# Nanobody substitutions against a bacterial GFA family protein

The target was a GFA family protein from bacteria: MISGTCHCKSVAFEIDKDTLSVRYCYCETCRKLSGADYSSVARVSRERFRITRGDENLLCYESRPGKNRFHCSKCFSPIYVITGNETTFLRVRLGLLDGEPKVDVTGHMWVSEKPAWRTIEDDLPIYTHEYTGDSLL

The starting binder was this nanobody, numbered sequentially along its chain: QVQLQESGGGLVQAGGSLRLSCAASGSVSGRKFMTWYRQAPGKQREWVATMNINGNLSYASSVEGRFTLSRDNAKNTVYLQMNSLKPEDTAVYYCNLLNRGRFYWGQGTQVTVSS

Here is the predicted structure of the unmutated complex.
């Protein structure tokens, strides 16, 4: 069981897994909504995820039709994302995890939009767009 | 714990209208995240429309302008008004509720649009 909290602790969640697969995304939307050079997200089965505290303290930002991004209403920590056409999975922000659970970083997406000041220094797969096929490496 | 019941499906001629209902019972949070999906035979389930927790309404491009979400909070019910129906709208329509990060599905209601 992996747990996470927002910065102010008003929102808490659990994931019924021991290890998460994580991808880094460099698209402009991810960078602007993270306030960072990239976002780190884990794709999690909806059945394995639950909000354990503070569901009433969530706000929703719809970044495009059907894509709803949940944030803490008090500290604005980004929590998770629901996409309408994705009926079985959601995406959870890695930075909110409590402790140091096992994380397998599996690749870099949207590197065509990566800012030049950020250097990728690992040997993980690189994709120009979504993680759908052959790496550019 | 949470149960969803769709109703209002049926057979209608092209150009006609139907109103689907999704009634929720059990321990449902006050702010609702309710989604309609549909699935035609041999096809993947597709997103139709969402009412998010802020009350914002969004629609798939294939239904925008023809379908309208609404709600009755006293009855814990969300409605999908479907106007100008086309044969390609023929599907089983499913209601989905997001409650405390978990998803709940209704059993579905059949909509058939004849040409």
């Amino acid at each position: 069981m992996i747990s996470g909290t927002c910065h102010c602790k008003s929102v808490a969640f659990e994931i019924d897994k021991d290890t998460l697969s994580v991808r880094y995304c460099y698209c402009e939307t991810c960078r602007k909504l993270s306030g960072a050079d990239y976002s780190s997200v884990a794709r999690v089965s909806r059945e394995r995820f639950r909000i354990t505290r503070g569901d009433e303290n969530l706000l929703c930002y719809e970044s495009r039709p059907g894509k709803n991004r949940f944030h803490c209403s008090k500290c604005f920590s980004p929590i998770y994302v629901i996409t309408g056409n994705e009926t079985t999975f959601l995406r959870v922000r890695l930075g909110l995890l409590d402790g140091e659970p096992k994380v397998d970083v599996t690749g870099h997406m949207w590197v065509s939009e990566k800012p030049a000041w950020r250097t990728i220094e690992d040997d993980l797969p690189i994709y120009t767009h979504e993680y759908t096929g052959d790496s550019l490496l | 714990q949470v149960q969803l019941q769709e109703s209002g499906g049926g057979l209608v001629q092209a150009g006609g209208s139907l109103r689907l209902s999704c009634a929720a019972s059990g321990s449902v949070s006050g702010r609702k995240f309710m989604t309609w999906y549909r699935q035609a035979p041999g096809k993947q389930r597709e997103w139709v429309a969402t009412m998010n927790i802020n009350g914002n309404l969004s629609y798939a491009s294939s239904v925008e302008g023809r379908f309208t979400l609404s709600r009755d909070n006293a009855k814990n019910t969300v409605y999908l008004q479907m106007n100008s129906l086309k044969p390609e709208d023929t599907a089983v329509y499913y209601c989905n509720l997001l409650n405390r990060g978990r998803f709940y599905w209704g059993q579905g209601t059949q909509v058939t649009v004849s040409s």

All structures and effects on binding described here were computed by a prediction model, not measured.

## Tyrosine in place of Phe33

The prediction placed tyrosine in place of Phe33 level with the starting binder, which remained the working design. In CDR1, the phenylalanine lay against target Asn68, Phe70 and Ile82. Tyrosine kept the first two contacts, lost the third and added a hydrogen bond to Asn68, apparently an even trade.

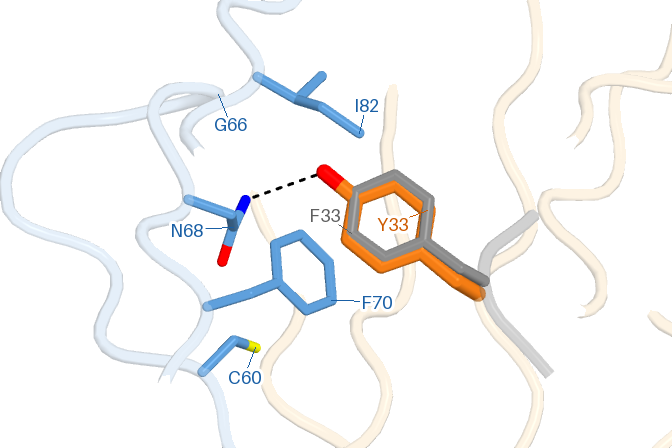
Tyrosine (orange) in place of Phe33 (gray), with target residues including Asn68, Phe70 and Ile82 in blue. Here and below, any dashes link polar atoms that lie close in one sampled model; the text goes by what most predictions agree on, which may be fewer bonds.

## Aspartate in place of Phe33

Aspartate in place of Phe33 was expected to lower affinity sharply. The model could not place this candidate reliably, but a short, charged side chain probably made a poor replacement for a ring beside the target's nonpolar Phe70 and Ile82.

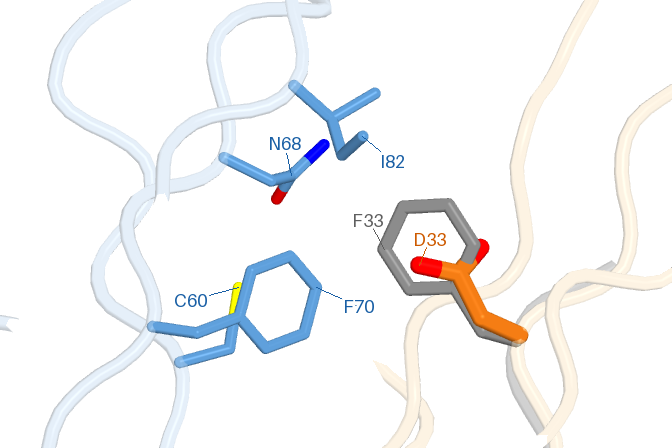
Aspartate in place of Phe33, with target Cys60, Asn68, Phe70 and Ile82.

## Valine in place of Ser58

In the model, valine in place of Ser58 made the binder far less sticky. This CDR2 serine had hydrogen-bonded to target Glu62 and rested against target Pro65. With valine, no dependable binding arrangement emerged, perhaps because it lacks the hydroxyl and adds branched bulk.

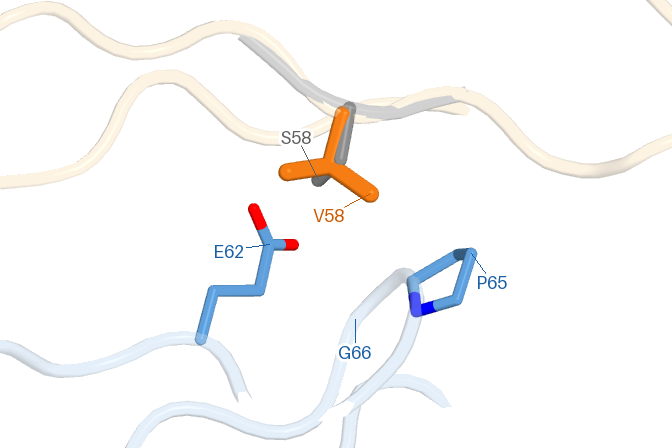
Valine in place of Ser58, overlaid on the earlier pose, with target Glu62, Pro65 and Gly66.

## Arginine in place of Ser58

Arginine in place of Ser58 ranked far below the working design in the prediction, and its position on the target was uncertain. Although arginine could in principle pair with target Glu62, the site seemed to need a small hydrogen-bond donor more than a complementary charge.

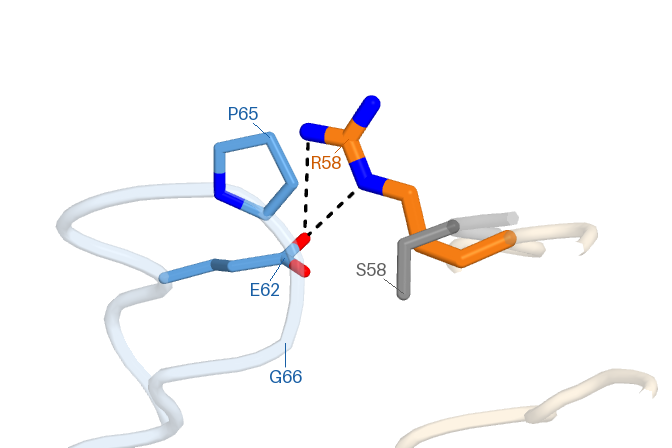
Arginine in place of Ser58, with target Glu62, Pro65 and Gly66.

## Glutamate in place of Asn54 and histidine in place of Leu98

Together, glutamate in place of Asn54 and histidine in place of Leu98 were expected to raise affinity, and both entered the working design. In CDR2, glutamate touched target Cys60 and bonded to its backbone, just as asparagine had. In CDR3, leucine had leaned on target Phe70, whereas histidine met target Tyr80 and Ile82 and hydrogen-bonded to the tyrosine.

Elsewhere, the binder gained hydrogen bonds from Tyr37 to target Arg46 and from the Arg100 backbone to target Asp55, and its Phe103 reached target Leu90. Binder Arg31 and Tyr37 lost bonds to the target backbone. A ring that can both pack and hydrogen-bond offered a plausible explanation, but neither substitution was tested alone.

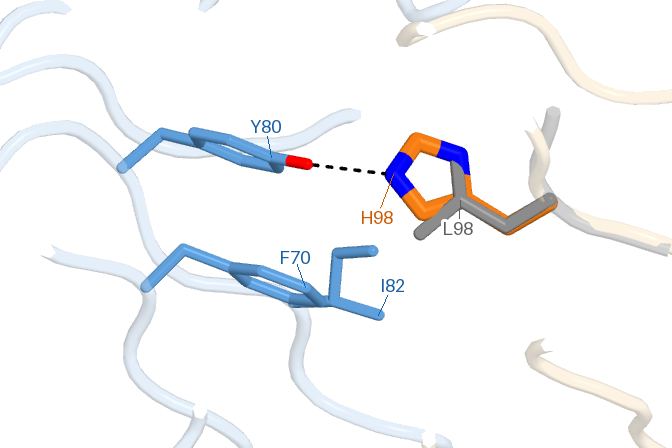
Histidine in place of Leu98, with target Phe70, Tyr80 and Ile82.

## Leucine in place of Lys32

Leucine in place of Lys32 made the modelled binder stickier and was carried forward. Neither CDR1 residue held a steady contact with the target, so the effect was presumably indirect. Binder Ser29 gained a hydrogen bond to target Asp55 as binder Arg100 lost one. Binder Tyr37 switched from target Arg46 back to the backbone of target Gly84, and binder His98 picked up target Phe70.

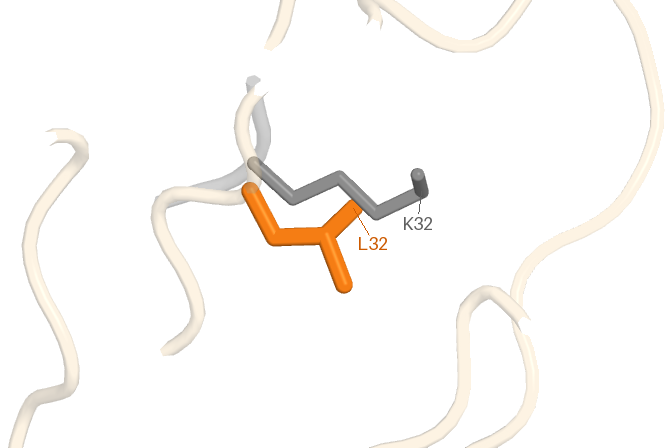
Leucine in place of Lys32, with no target residue near enough to draw.

## Serine in place of Asn56

The calculation put serine in place of Asn56 level with the working design, so asparagine stayed. Both CDR2 residues hydrogen-bonded to target Glu62, suggesting that either small polar side chain could do the job.

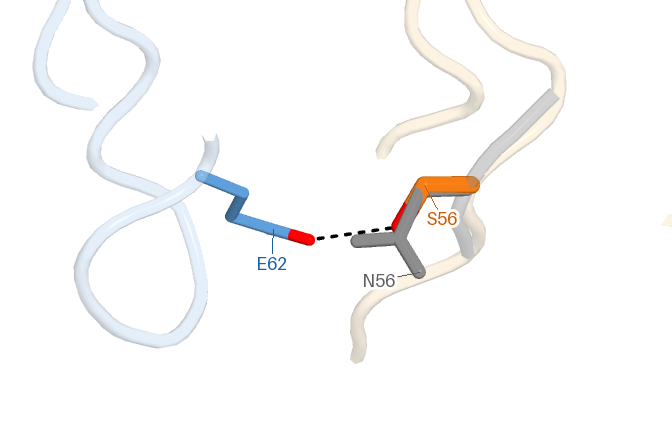
Serine in place of Asn56, with target Glu62.

## Phenylalanine in place of Ile53

Phenylalanine in place of Ile53 was expected to leave affinity about the same and was not adopted. Both covered target Leu58, Cys60 and Phe70 from CDR2, so this nonpolar patch seemed to accept a larger hydrophobe without rewarding it. Other contacts shifted both ways: binder Arg102, for example, gained a bond to the backbone of target Glu47, while binder Ser29 lost its bond to target Asp55.

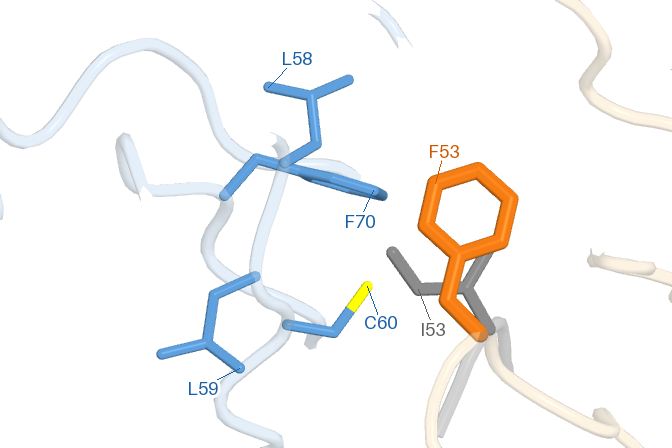
Phenylalanine in place of Ile53, with target Leu58, Leu59, Cys60 and Phe70.

## Alanine in place of Ser58 and tyrosine in place of Phe103

With alanine in place of Ser58 and tyrosine in place of Phe103, the binder was predicted to be much less sticky. Alanine still touched target Pro65 but could not hydrogen-bond to target Glu62. In CDR3, tyrosine kept target Arg46 and Ile82 but lost Leu90, and binder Phe33 slipped off target Ile82. The missing serine hydroxyl fitted the earlier results at position 58, although the more polar ring may also have contributed.

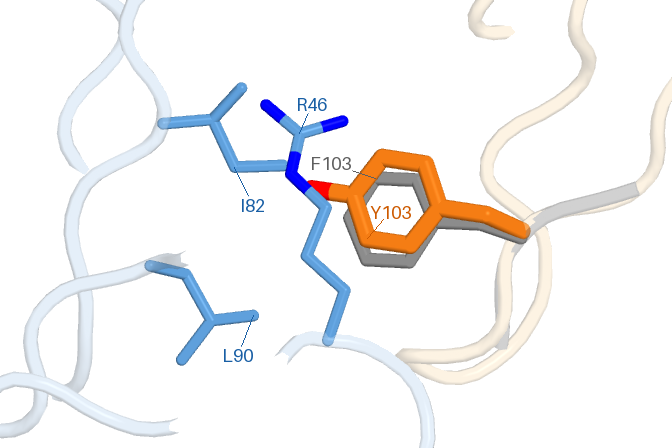
Tyrosine in place of Phe103, with target Arg46, Ile82 and Leu90.

## Lysine in place of Leu57

Lysine in place of Leu57 came out even with the working design in the prediction, and leucine was retained. Each only grazed target Glu62 from CDR2, so the new charge apparently found no useful partner. Binder Phe33 lost its contact with target Ile82 at no evident cost.

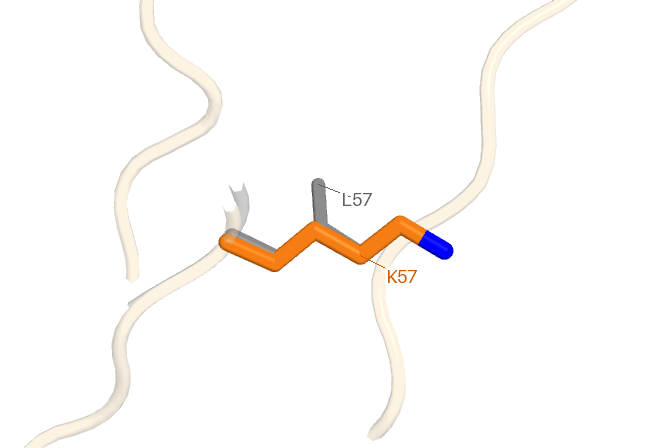
Lysine in place of Leu57, with no target residue within drawing range.

## Proline in place of Ile53 and asparagine in place of Glu54

Proline in place of Ile53, combined with asparagine in place of Glu54, was expected to lower affinity. Proline kept target Cys60 and Phe70 but lost Leu58. Asparagine kept the bond to the backbone of target Cys60 but no longer packed against that residue. Hydrogen bonds from binder Ser29 to target Asp55 and from binder Arg100 to target Ile51 also disappeared. Proline may have constrained CDR2, but the reversion at position 54 could have mattered too.

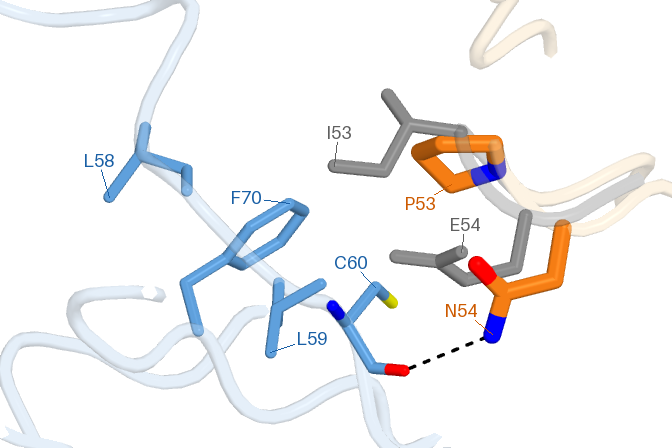
Proline in place of Ile53 and asparagine in place of Glu54, with target Leu58, Leu59, Cys60 and Phe70.

## Asparagine in place of Phe33

Asparagine in place of Phe33 left the modelled binder far less sticky. Where the ring had pressed against target Asn68, Phe70 and Ile82, the small amide merely brushed the last two. Binder Ser29 and Asn56 also lost hydrogen bonds, and gains at binder Asn52 and Arg100 evidently did not compensate.

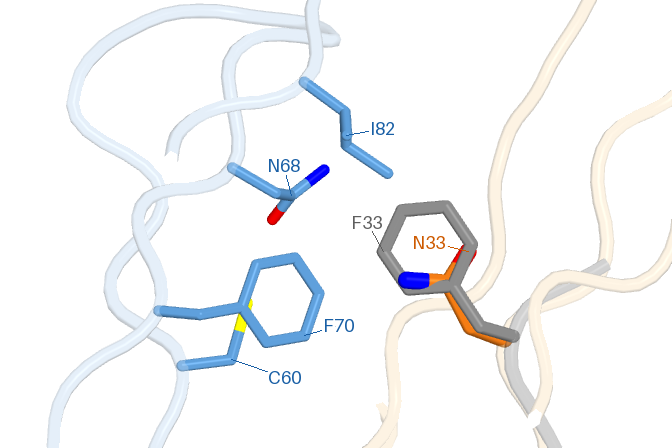
Asparagine in place of Phe33, with target Cys60, Asn68, Phe70 and Ile82.

## Methionine in place of Gly101

The model ranked methionine in place of Gly101 far below the working design and found no trustworthy pose for it. The CDR3 glycine had lightly touched target Phe49, Arg50, Ile51 and Asp55. A long side chain may not have fitted there, or the loop may have needed glycine's flexibility.

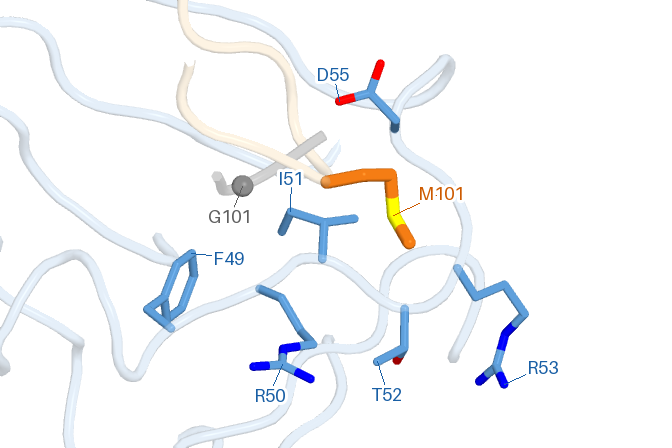
Methionine in place of Gly101, overlaid on the earlier pose, with target residues including Phe49, Arg50, Ile51 and Asp55.

## Glycine in place of Phe33

Glycine in place of Phe33 was expected to weaken binding greatly. It held none of the ring's contacts with target Asn68, Phe70 and Ile82. Binder Ser29, Asn56 and Arg100 lost hydrogen bonds while binder Arg45 and Asn52 gained packing, hinting that the ring helped seat the wider interface.

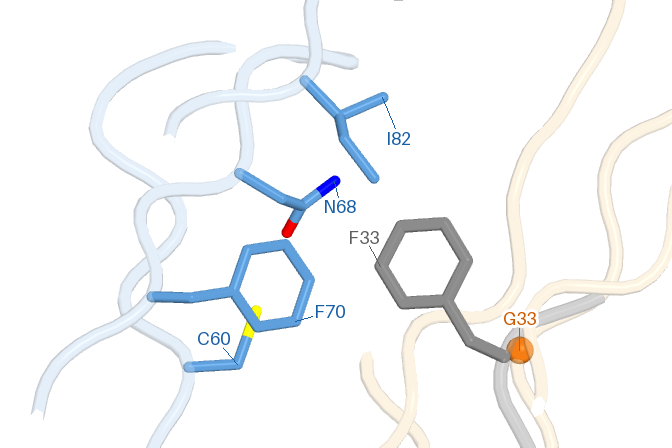
Glycine in place of Phe33, with target Cys60, Asn68, Phe70 and Ile82.

## Isoleucine in place of Phe33

Isoleucine in place of Phe33 rendered the binder much less sticky in the prediction. It reached target Asn68 and Phe70 but not Ile82, and binder Ile53 lost target Leu58. Tyrosine had also given up target Ile82 and yet been tolerated, so the position probably needed a broad aromatic face beyond simple hydrophobicity.

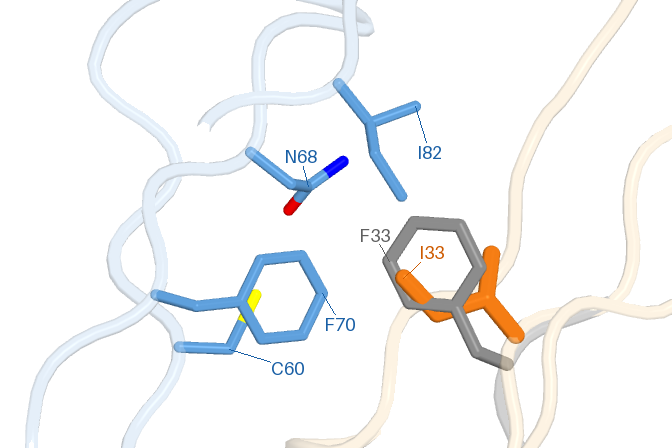
Isoleucine in place of Phe33, with target Cys60, Asn68, Phe70 and Ile82.

## Isoleucine in place of Asn52

Isoleucine in place of Asn52 was computed to fall far below the working design. The CDR2 asparagine had sat against target Cys60 and hydrogen-bonded to target Asn68. This candidate could not be placed with confidence, though losing the polar amide was a plausible cause of the drop.

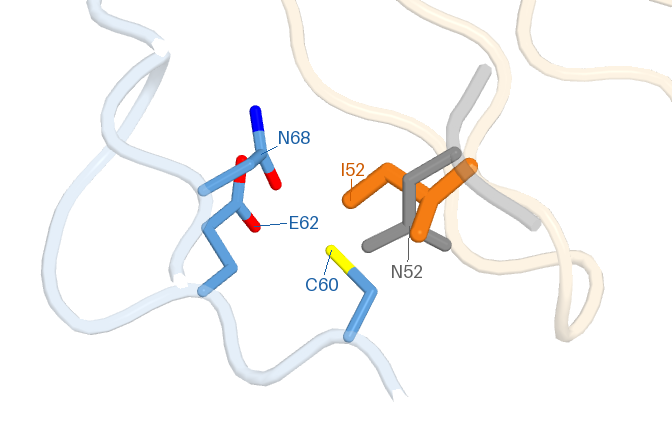
Isoleucine in place of Asn52, with target Cys60, Glu62 and Asn68.

## Glutamine in place of Asn99

Glutamine in place of Asn99 was expected to raise affinity and was kept. Asparagine had made no lasting contact and glutamine only skimmed target Asp55, so the benefit probably came through neighbouring CDR3 residues. The backbone of binder Arg100 regained its bond to target Asp55 as binder Ser29 lost its own. Binder Arg102 bonded to the backbones of target Glu47 and Phe49, and its positive charge no longer sat close to that of target Arg50.

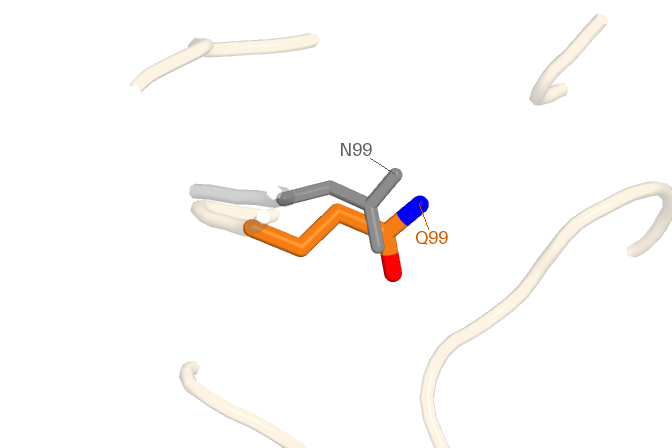
Glutamine in place of Asn99, with no target residue close enough to show.

## The resulting design and what the target wants

The best design carried leucine in place of Lys32, glutamate in place of Asn54, histidine in place of Leu98 and glutamine in place of Asn99. It was predicted to bind far better than the starting nanobody, with a confidently modelled interface.

Its sequence was: QVQLQESGGGLVQAGGSLRLSCAASGSVSGRLFMTWYRQAPGKQREWVATMNIEGNLSYASSVEGRFTLSRDNAKNTVYLQMNSLKPEDTAVYYCNLHQRGRFYWGQGTQVTVSS

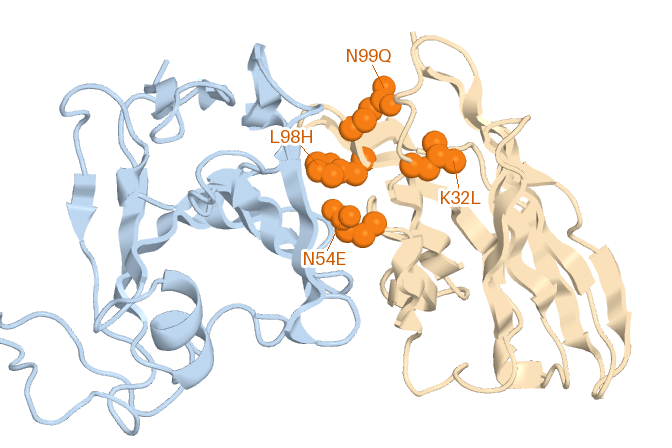
The final complex, with the target in pale blue, the binder in pale orange and the substituted side chains as orange spheres.

The predictions favored a binder that covered the target's nonpolar surface around Phe70 and Ile82. That meant an aromatic ring at binder position 33 and a sizeable hydrophobe at 53. The best design also used His98, which bonded to target Tyr80, and Phe103, although neither position was varied alone. Its framework residues Tyr37, Trp47 and Trp105 added contacts but went untested.

Around that patch, the predictions favored small polar binder side chains: Asn52 facing target Asn68, and Ser58 plus asparagine or serine at 56 facing target Glu62. In CDR3 they preferred glutamine at 99 and glycine at 101, with Arg100 and Arg102 bonding to the target backbone. Leucine at 32 helped without a steady contact of its own, while position 57 accepted leucine or lysine. The substitutions to avoid were nonaromatic residues at 33, a hydrophobe at 52, loss of the small hydroxyl side chain at 58, bulk at 101 and possibly proline at 53.